Q: The target is a MarR family transcriptional regulator from Deinococcus: MSVLTTRADRVAALLSQHPTQAFTATELSTTLGDLTPDQCRVAADLLVDAGRAERRLSTRAEVRRRSSEYLLPQVQA

The starting binder is an antibody Fv, numbered sequentially along each chain: VH: QVQLQQSGAELVKPGASVKLSCTPSGFTLAIRSNQWVKQRPEQGLEWIGRIFPAFDVIKYDPKFQGKATITADTSSNTAYLQLSSLTSEDTAVYYCASYKSEYYVGKIKDYWGQGTTVTVSS VL: DIEMTQSPSSLGVSVGEKVTMSCKSSQNLSYGNGNENYLAWYQQKPGQSPKLLIYWGSNRYSGVPDRFTGTGSGTDFTLTISSVKAEDLAVYYCQQHSPISWTFGAGTKLELK

Predicted starting complex, target first:
Amino acid sequence: MSVLTTRADRVAALLSQHPTQAFTATELSTTLGDLTPDQCRVAADLLVDAGRAERRLSTRAEVRRRSSEYLLPQVQA
Amino acid sequence: QVQLQQSGAELVKPGASVKLSCTPSGFTLAIRSNQWVKQRPEQGLEWIGRIFPAFDVIKYDPKFQGKATITADTSSNTAYLQLSSLTSEDTAVYYCASYKSEYYVGKIKDYWGQGTTVTVSS
Amino acid sequence: DIEMTQSPSSLGVSVGEKVTMSCKSSQNLSYGNGNENYLAWYQQKPGQSPKLLIYWGSNRYSGVPDRFTGTGSGTDFTLTISSVKAEDLAVYYCQQHSPISWTFGAGTKLELK
Repeated sequence: MSVLTTRADRVAALLSQHPTQAFTATELSTTLGDLTPDQCRVAADLLVDAGRAERRLSTRAEVRRRSSEYLLPQVQA
Repeated sequence: QVQLQQSGAELVKPGASVKLSCTPSGFTLAIRSNQWVKQRPEQGLEWIGRIFPAFDVIKYDPKFQGKATITADTSSNTAYLQLSSLTSEDTAVYYCASYKSEYYVGKIKDYWGQGTTVTVSS
Repeated sequence: DIEMTQSPSSLGVSVGEKVTMSCKSSQNLSYGNGNENYLAWYQQKPGQSPKLLIYWGSNRYSGVPDRFTGTGSGTDFTLTISSVKAEDLAVYYCQQHSPISWTFGAGTKLELK
């Protein structure tokens, strides 16, 4: 498996541990501790394309305007 | 130049099976959503299903459950569509398509193969 | 299961006319906070593979002329061609294109008078 898919699986595991929470790439980076925000964003976007995560623009006041945040898919098939 | 190359036309008998292939040039299938689409003569487009090979995530339209089997071989960089128990309703052009999002720049990459014609005749 | 309904099934126009066509989804296609919609438009000419025109509701794909505009949100979407050219003779399909699954509409055939 590639480094990217390993990082994506780590992000997915984190999202599964927090099933009601959405994370920005920076928050994923801070929580995982050893990946940059860009590495987390690329990994999370891979999960979104695979249907394993969902991406949205954050409305939280403490998050930079128009930042993407990532969460488990909210509409399960 | 990026392209999806599909296998050649098939003439098959009712009740047989057929396996179609789709091979990209210029990119790998493993980290992309790889789609199959059916189009009967003078009819619309029907989504069959997709595979994301790196995570082995496979989804079918319920209409094609039991008819279609989608696989990929990452070592040969090739996606496959197998159709079983063929009938005249399976006579169609079958397209593969490959999809990838680049969300941070607001773009996607969308590529389609040339199509493979399958003709089921008695 | 998401159903996509296109209207009209065919449409006759003259070169230079403005064309609109409709696509309705059985489910809301808004993503996240409603800023993006998983709705695409494809053009297919006889004997060719489908070609993407519009994705995420309103984004033009690379190389698509600006006479093609996608609008709408939620469940109701429109493709507009501001000034039809002879080369626009094709069938146009709308598509919900979520990462999970795809669904195509039945198509609108654009015919030149």

How does it sit?

A: All structures and effects on binding here are computed, not measured. Heavy-chain Phe52 and Phe55 cover a helical target patch around Leu46 and Ala50, while heavy-chain Ser101 and Tyr103 hydrogen-bond to target Asp49. The first light-chain CDR lies along the target's Arg55 to Leu57 strand.

Q: Summarise what heavy-chain Y99W+Y103Q does to binding.

A: Predicted binding is greatly reduced. Heavy-chain Tyr99 grazes target Asp49, and Tyr103 rests against target Asp45, Val48 and Arg55. Glutamine lacks that ring and tryptophan adds bulk, but no reliable pose emerges to show which matters.

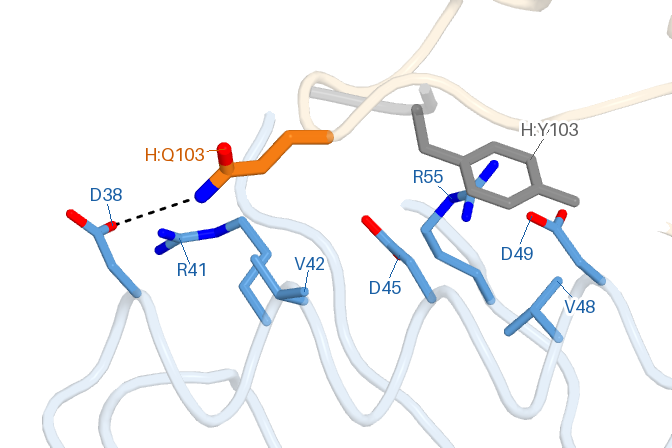
Heavy-chain Y103Q, old side chain gray and new orange, with target residues including Asp45, Val48 and Asp49 in blue. These views use one predicted model apiece and draw its polar contacts as dashes; a bond that most other predictions lack is treated as absent in the text.

Q: How does heavy-chain K100R+S101A+Y103S with light-chain E36P compare with the running best?

A: Its predicted affinity falls far short, and its placement is uncertain. The edits remove two hydroxyls that bond to target Asp49, plus light-chain Glu36's salt bridge to target Arg55.

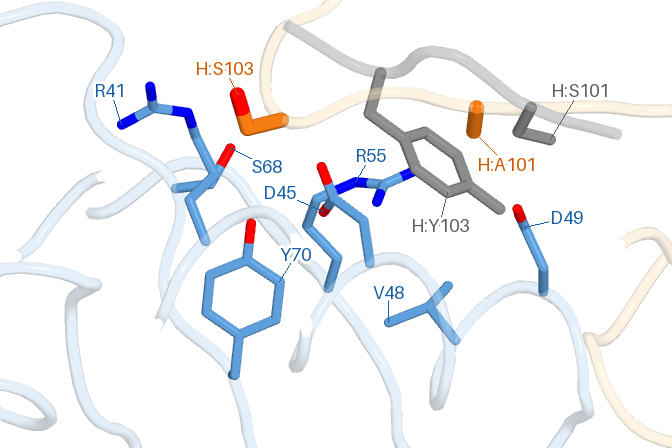
Heavy-chain Y103S+S101A near target Asp45, Val48, Asp49 and Arg55.

Q: Would you expect heavy-chain R50E+Y104E to help?

A: No, it should hinder engagement severely, and no dependable pose is found. Heavy-chain Tyr104 originally leans on target Arg41, while heavy-chain Arg50 donates a hydrogen bond to target Ala50's backbone, which glutamate cannot do.

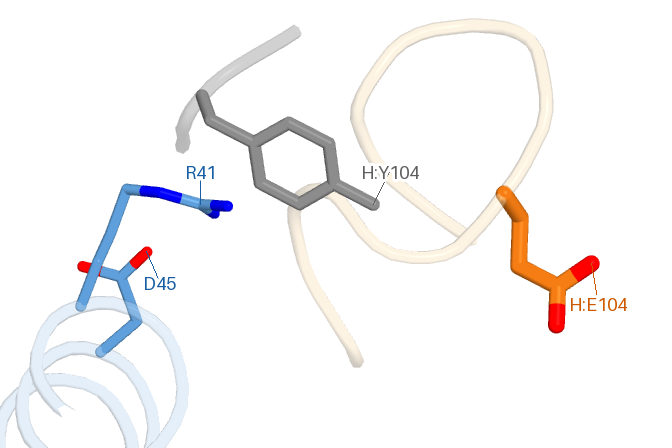
Heavy-chain Y104E, laid onto the earlier pose, beside target Arg41 and Asp45.

Q: Should I prioritize heavy-chain I31Y+E102Y+Y104D with light-chain Y31L?

A: Yes, predicted binding rises, making this the running best. Heavy-chain Tyr31 keeps isoleucine's contact with target Leu46, reaches Leu4 and hydrogen-bonds to Ser2. Heavy-chain Asp104 adds a salt bridge to target Arg41, while position 102 still has no steady partner. Light-chain Leu31 gives up tyrosine's hydrogen bonds to the target strand.

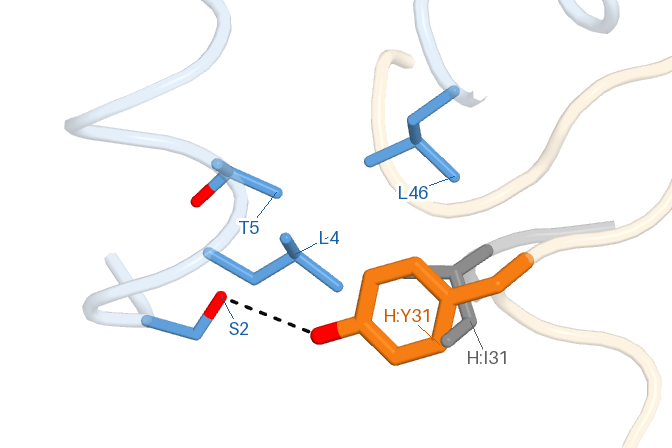
Heavy-chain I31Y with target Ser2, Leu4, Thr5 and Leu46.

Q: Good or bad for binding: heavy-chain S33R+A54T?

A: Bad, by prediction. Both positions previously only brush the target. Now heavy-chain Arg33 forms a salt bridge with target Asp49, and heavy-chain Thr54 meets target Thr5. These added contacts do not explain the decline.

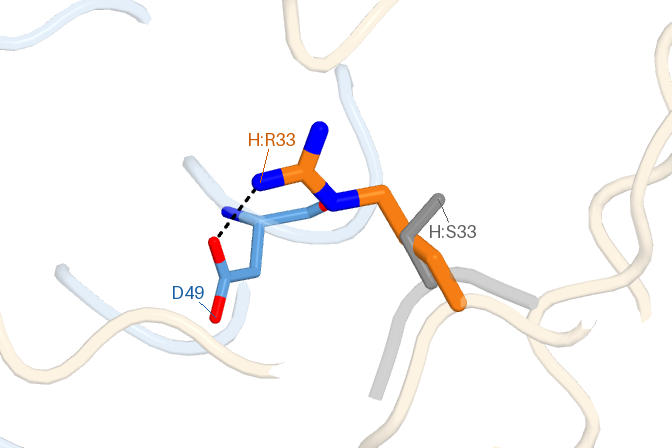
Heavy-chain S33R beside target Asp49.

Q: Does heavy-chain D104Y with light-chain L31Y improve affinity?

A: No, computed affinity is about steady, so the running best stays. The salt bridge to target Arg41 goes, while light-chain Tyr31 hydrogen-bonds to target Arg55. Since both edits are reversions, the earlier gain probably owes more to heavy-chain I31Y, E102Y or both.

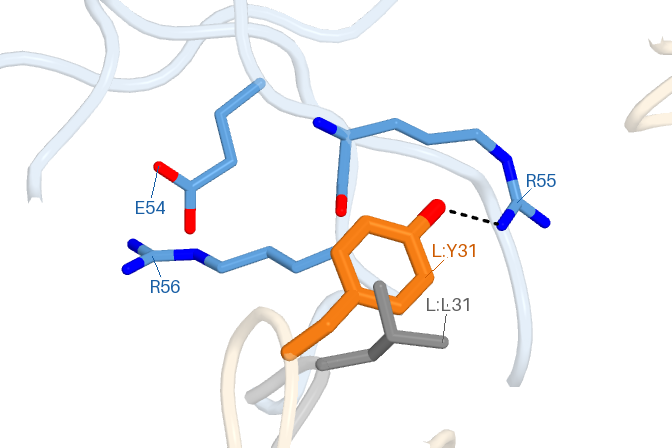
Light-chain L31Y with target Glu54, Arg55 and Arg56.

Q: What is the consequence of heavy-chain F55M+S101G+Y103G with light-chain L31Y?

A: Reduced binding is predicted. Methionine keeps most of phenylalanine's contacts but misses target Leu47. The glycines hold target Asp49 through backbone alone, and light-chain Tyr31 only skims the strand. The salt bridge to target Arg41 also disappears.

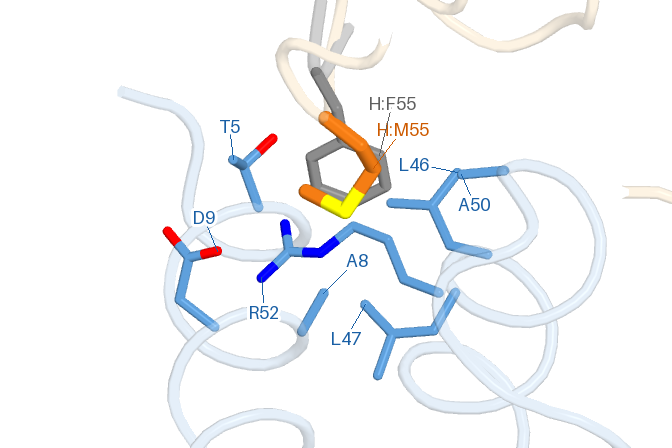
Heavy-chain F55M among target Thr5, Ala8, Leu46, Leu47, Ala50 and Arg52.

Q: How does heavy-chain V57D with light-chain S30L+G34S measure up?

A: It outperforms the running best in predicted affinity and replaces it. Heavy-chain Asp57 trades valine's packing against target Arg52 for a faint touch on Ala50. Neither light-chain position has steady target contact, though light-chain Pro99 moves from target Val48 and Asp49 to Gly51. No clear cause stands out.

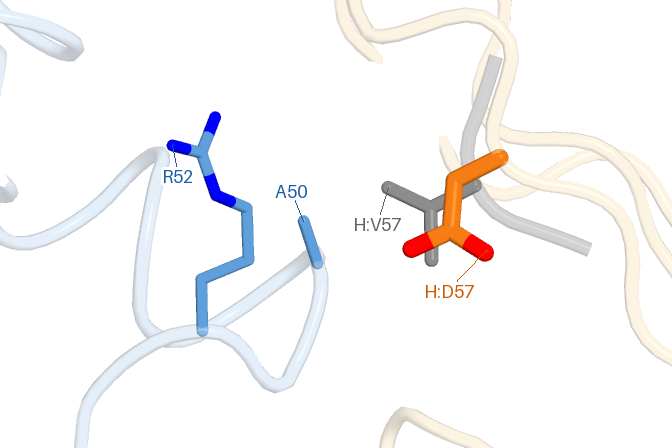
Heavy-chain V57D near target Ala50 and Arg52.

Q: Would heavy-chain D57E+Y99P+Y103F help engagement?

A: No, it is expected to hinder it greatly. The pose shifts: heavy-chain Phe103, lacking the hydroxyl that bonds to target Asp49, now lies against target Leu4, Val42 and Leu46. Heavy-chain Glu57 reaches target Arg52, but heavy-chain Pro99 has no steady contact, and Ser101 loses its backbone bond to target Asp49.

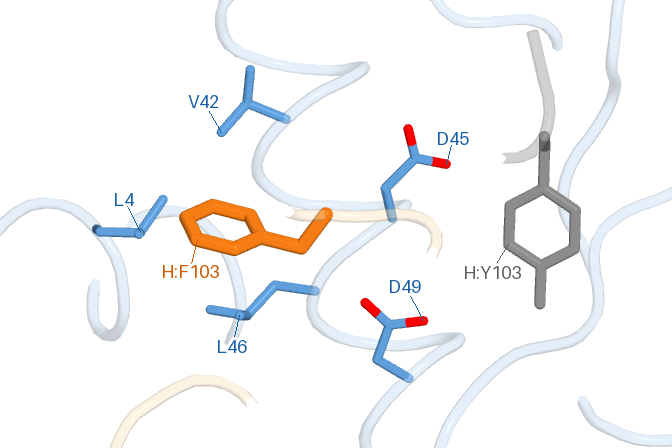
Heavy-chain Y103F, with the old binder laid onto the new pose, near target Leu4, Val42, Leu46 and Asp49.

Q: Is heavy-chain F55E+K100R+Y103F with light-chain N33R worth prioritizing?

A: No, predicted binding falls sharply, with no trustworthy pose. Glutamate probably suits the largely nonpolar patch under heavy-chain Phe55 poorly. The candidate also removes the heavy-chain Tyr103 hydroxyl and light-chain Asn33, which bonds to target Leu57's backbone.

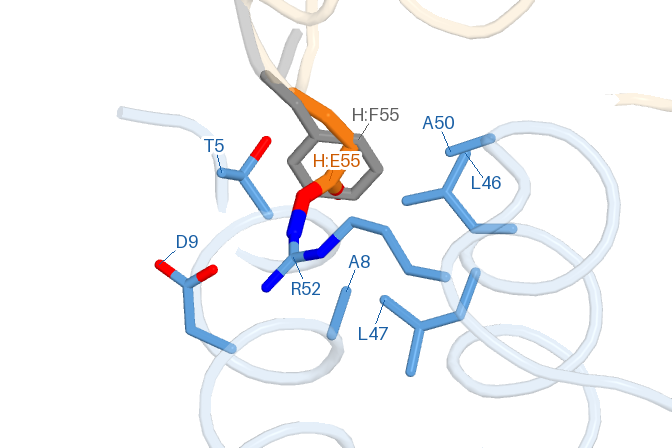
Heavy-chain F55E among target Ala8, Asp9, Leu46, Leu47 and Ala50.

Q: Is light-chain Y38S+I100L good or bad?

A: Bad for modelled binding. Serine loses tyrosine's glancing contact with target Val48, and leucine grazes target Gly51 but no longer Ala50. Heavy-chain Tyr103 loses its packing against target Val48 and its bond to Asp49, suggesting that the light chain helps position it.

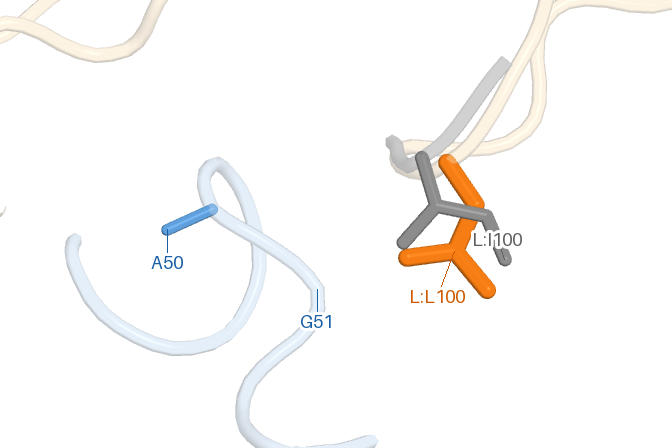
Light-chain I100L beside target Ala50 and Gly51.

Q: Does affinity improve with heavy-chain A30I and light-chain I100T?

A: Yes, predicted affinity improves, and this becomes the running best. Heavy-chain position 30 has no steady target contact either way, and threonine brushes target Ala50 and Gly51 as isoleucine does. The contacts leave the gain unexplained.

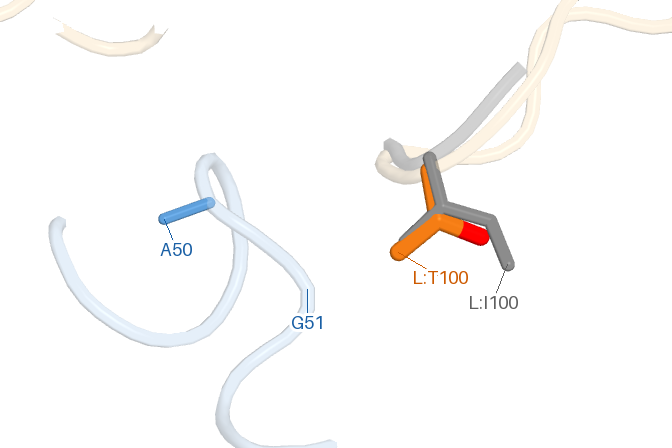
Light-chain I100T beside target Ala50 and Gly51.

Q: Summarise the effect of heavy-chain D57I+Y99T with light-chain N59T+H97N.

A: Much weaker predicted binding. Heavy-chain Ile57 gains packing against target Arg52, but Thr99 loses tyrosine's touch on target Asp49. Neither edited light-chain position contacts the target steadily, yet light-chain Asn33 loses its bond to target Leu57, so the harm may be indirect.

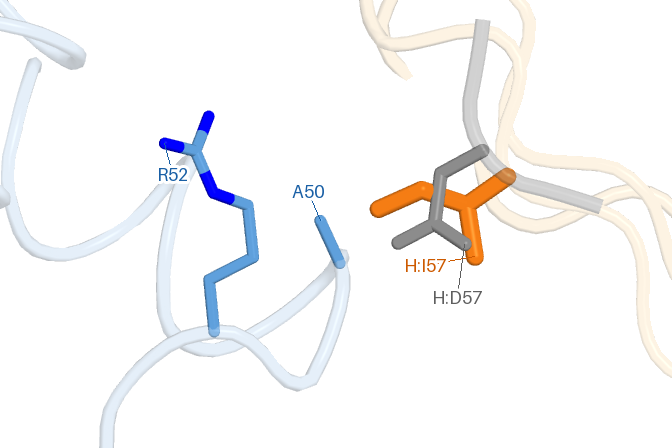
Heavy-chain D57I near target Ala50 and Arg52.

Q: How does heavy-chain F55T+S101Y+Y103Q with light-chain N33V compare?

A: It falls far short in predicted affinity and cannot be placed reliably. Two well-packed rings go, a bulky tyrosine replaces the serine holding target Asp49, and valine's side chain cannot hydrogen-bond to target Leu57. Any of these could contribute.

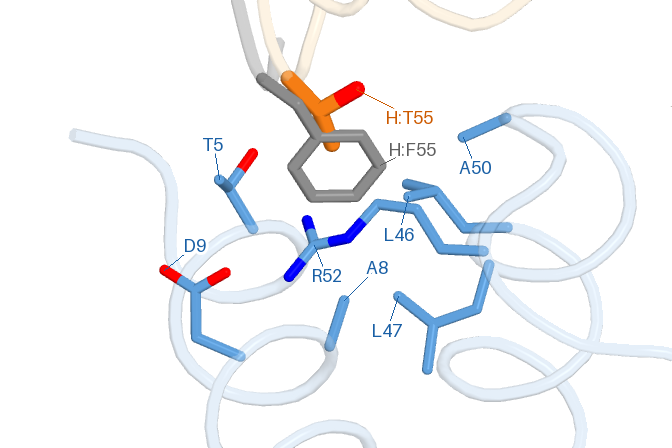
Heavy-chain F55T among target Thr5, Ala8, Leu46, Leu47 and Ala50.

Q: Would you expect heavy-chain V105Y+K107R with light-chain E36K to help?

A: No, modelled engagement seems unaffected, and the running best stays. None of these positions has steady target contact before or after. Heavy-chain Asp104 gains a salt bridge to target Arg55, perhaps offsetting light-chain Asn33's lost bond to target Leu57.

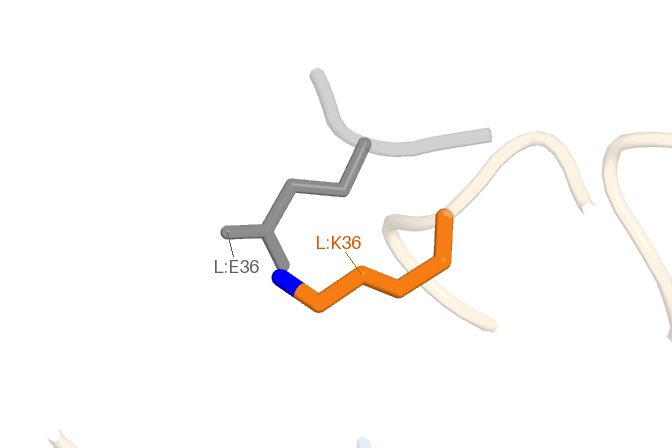
Light-chain E36K, with no target residue close enough to draw.

Q: Should I prioritize heavy-chain Y99V+K107R?

A: No, predicted binding falls steeply. Valine loses the faint contact with target Asp49, and heavy-chain Tyr103 loses its hydrogen bond there. K107R makes no steady contact and is tolerated in the previous candidate, so Y99V is the likelier cause, perhaps because the ring supports the loop.

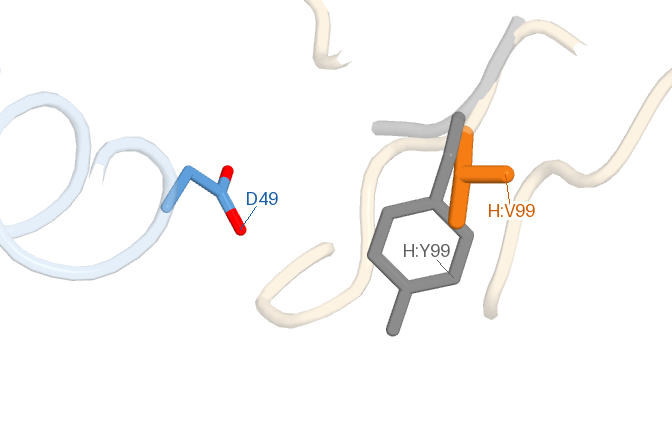
Heavy-chain Y99V near target Asp49.

Q: Which design is best overall?

A: The one carrying heavy-chain A30I+I31Y+V57D+E102Y+Y104D and light-chain S30L+Y31L+G34S+I100T. It is predicted to bind far better than the start, with a confidently modelled interface: VH: QVQLQQSGAELVKPGASVKLSCTPSGFTLIYRSNQWVKQRPEQGLEWIGRIFPAFDDIKYDPKFQGKATITADTSSNTAYLQLSSLTSEDTAVYYCASYKSYYDVGKIKDYWGQGTTVTVSS VL: DIEMTQSPSSLGVSVGEKVTMSCKSSQNLLLGNSNENYLAWYQQKPGQSPKLLIYWGSNRYSGVPDRFTGTGSGTDFTLTISSVKAEDLAVYYCQQHSPTSWTFGAGTKLELK

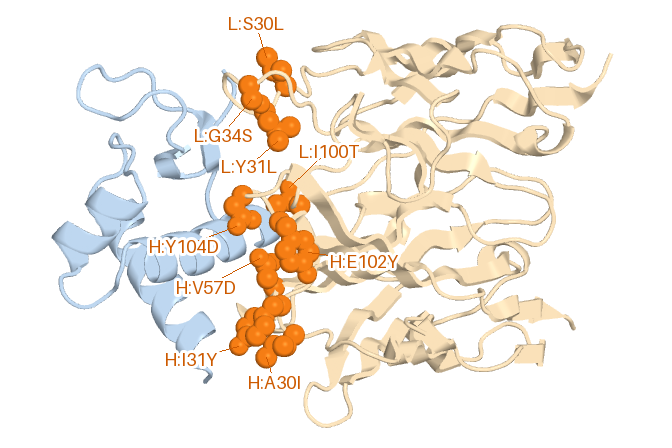
The final complex, target pale blue and binder pale orange, with side chains that differ from the start as orange spheres.

Q: What does this target want from a binder?

A: The predictions favor hydroxyls around target Asp49, from a small heavy-chain Ser101 and an aromatic Tyr103, and rings over the target's Leu46 patch, from heavy-chain Tyr31, Phe52 and Phe55. Heavy-chain Arg50 and light-chain Asn33 supply hydrogen bonds to the target backbone. Heavy-chain Asp104 pairs with target Arg41, though tyrosine also appears acceptable there.

They disfavor replacing heavy-chain Tyr103 or Tyr99: every such candidate fares worse, although none changes either alone. Edits to heavy-chain Phe55 and Ser101 always accompany a Tyr103 edit, so their case rests mainly on contacts. Avoid treating residues with little target contact as free to change, or assuming that an extra salt bridge improves predicted binding.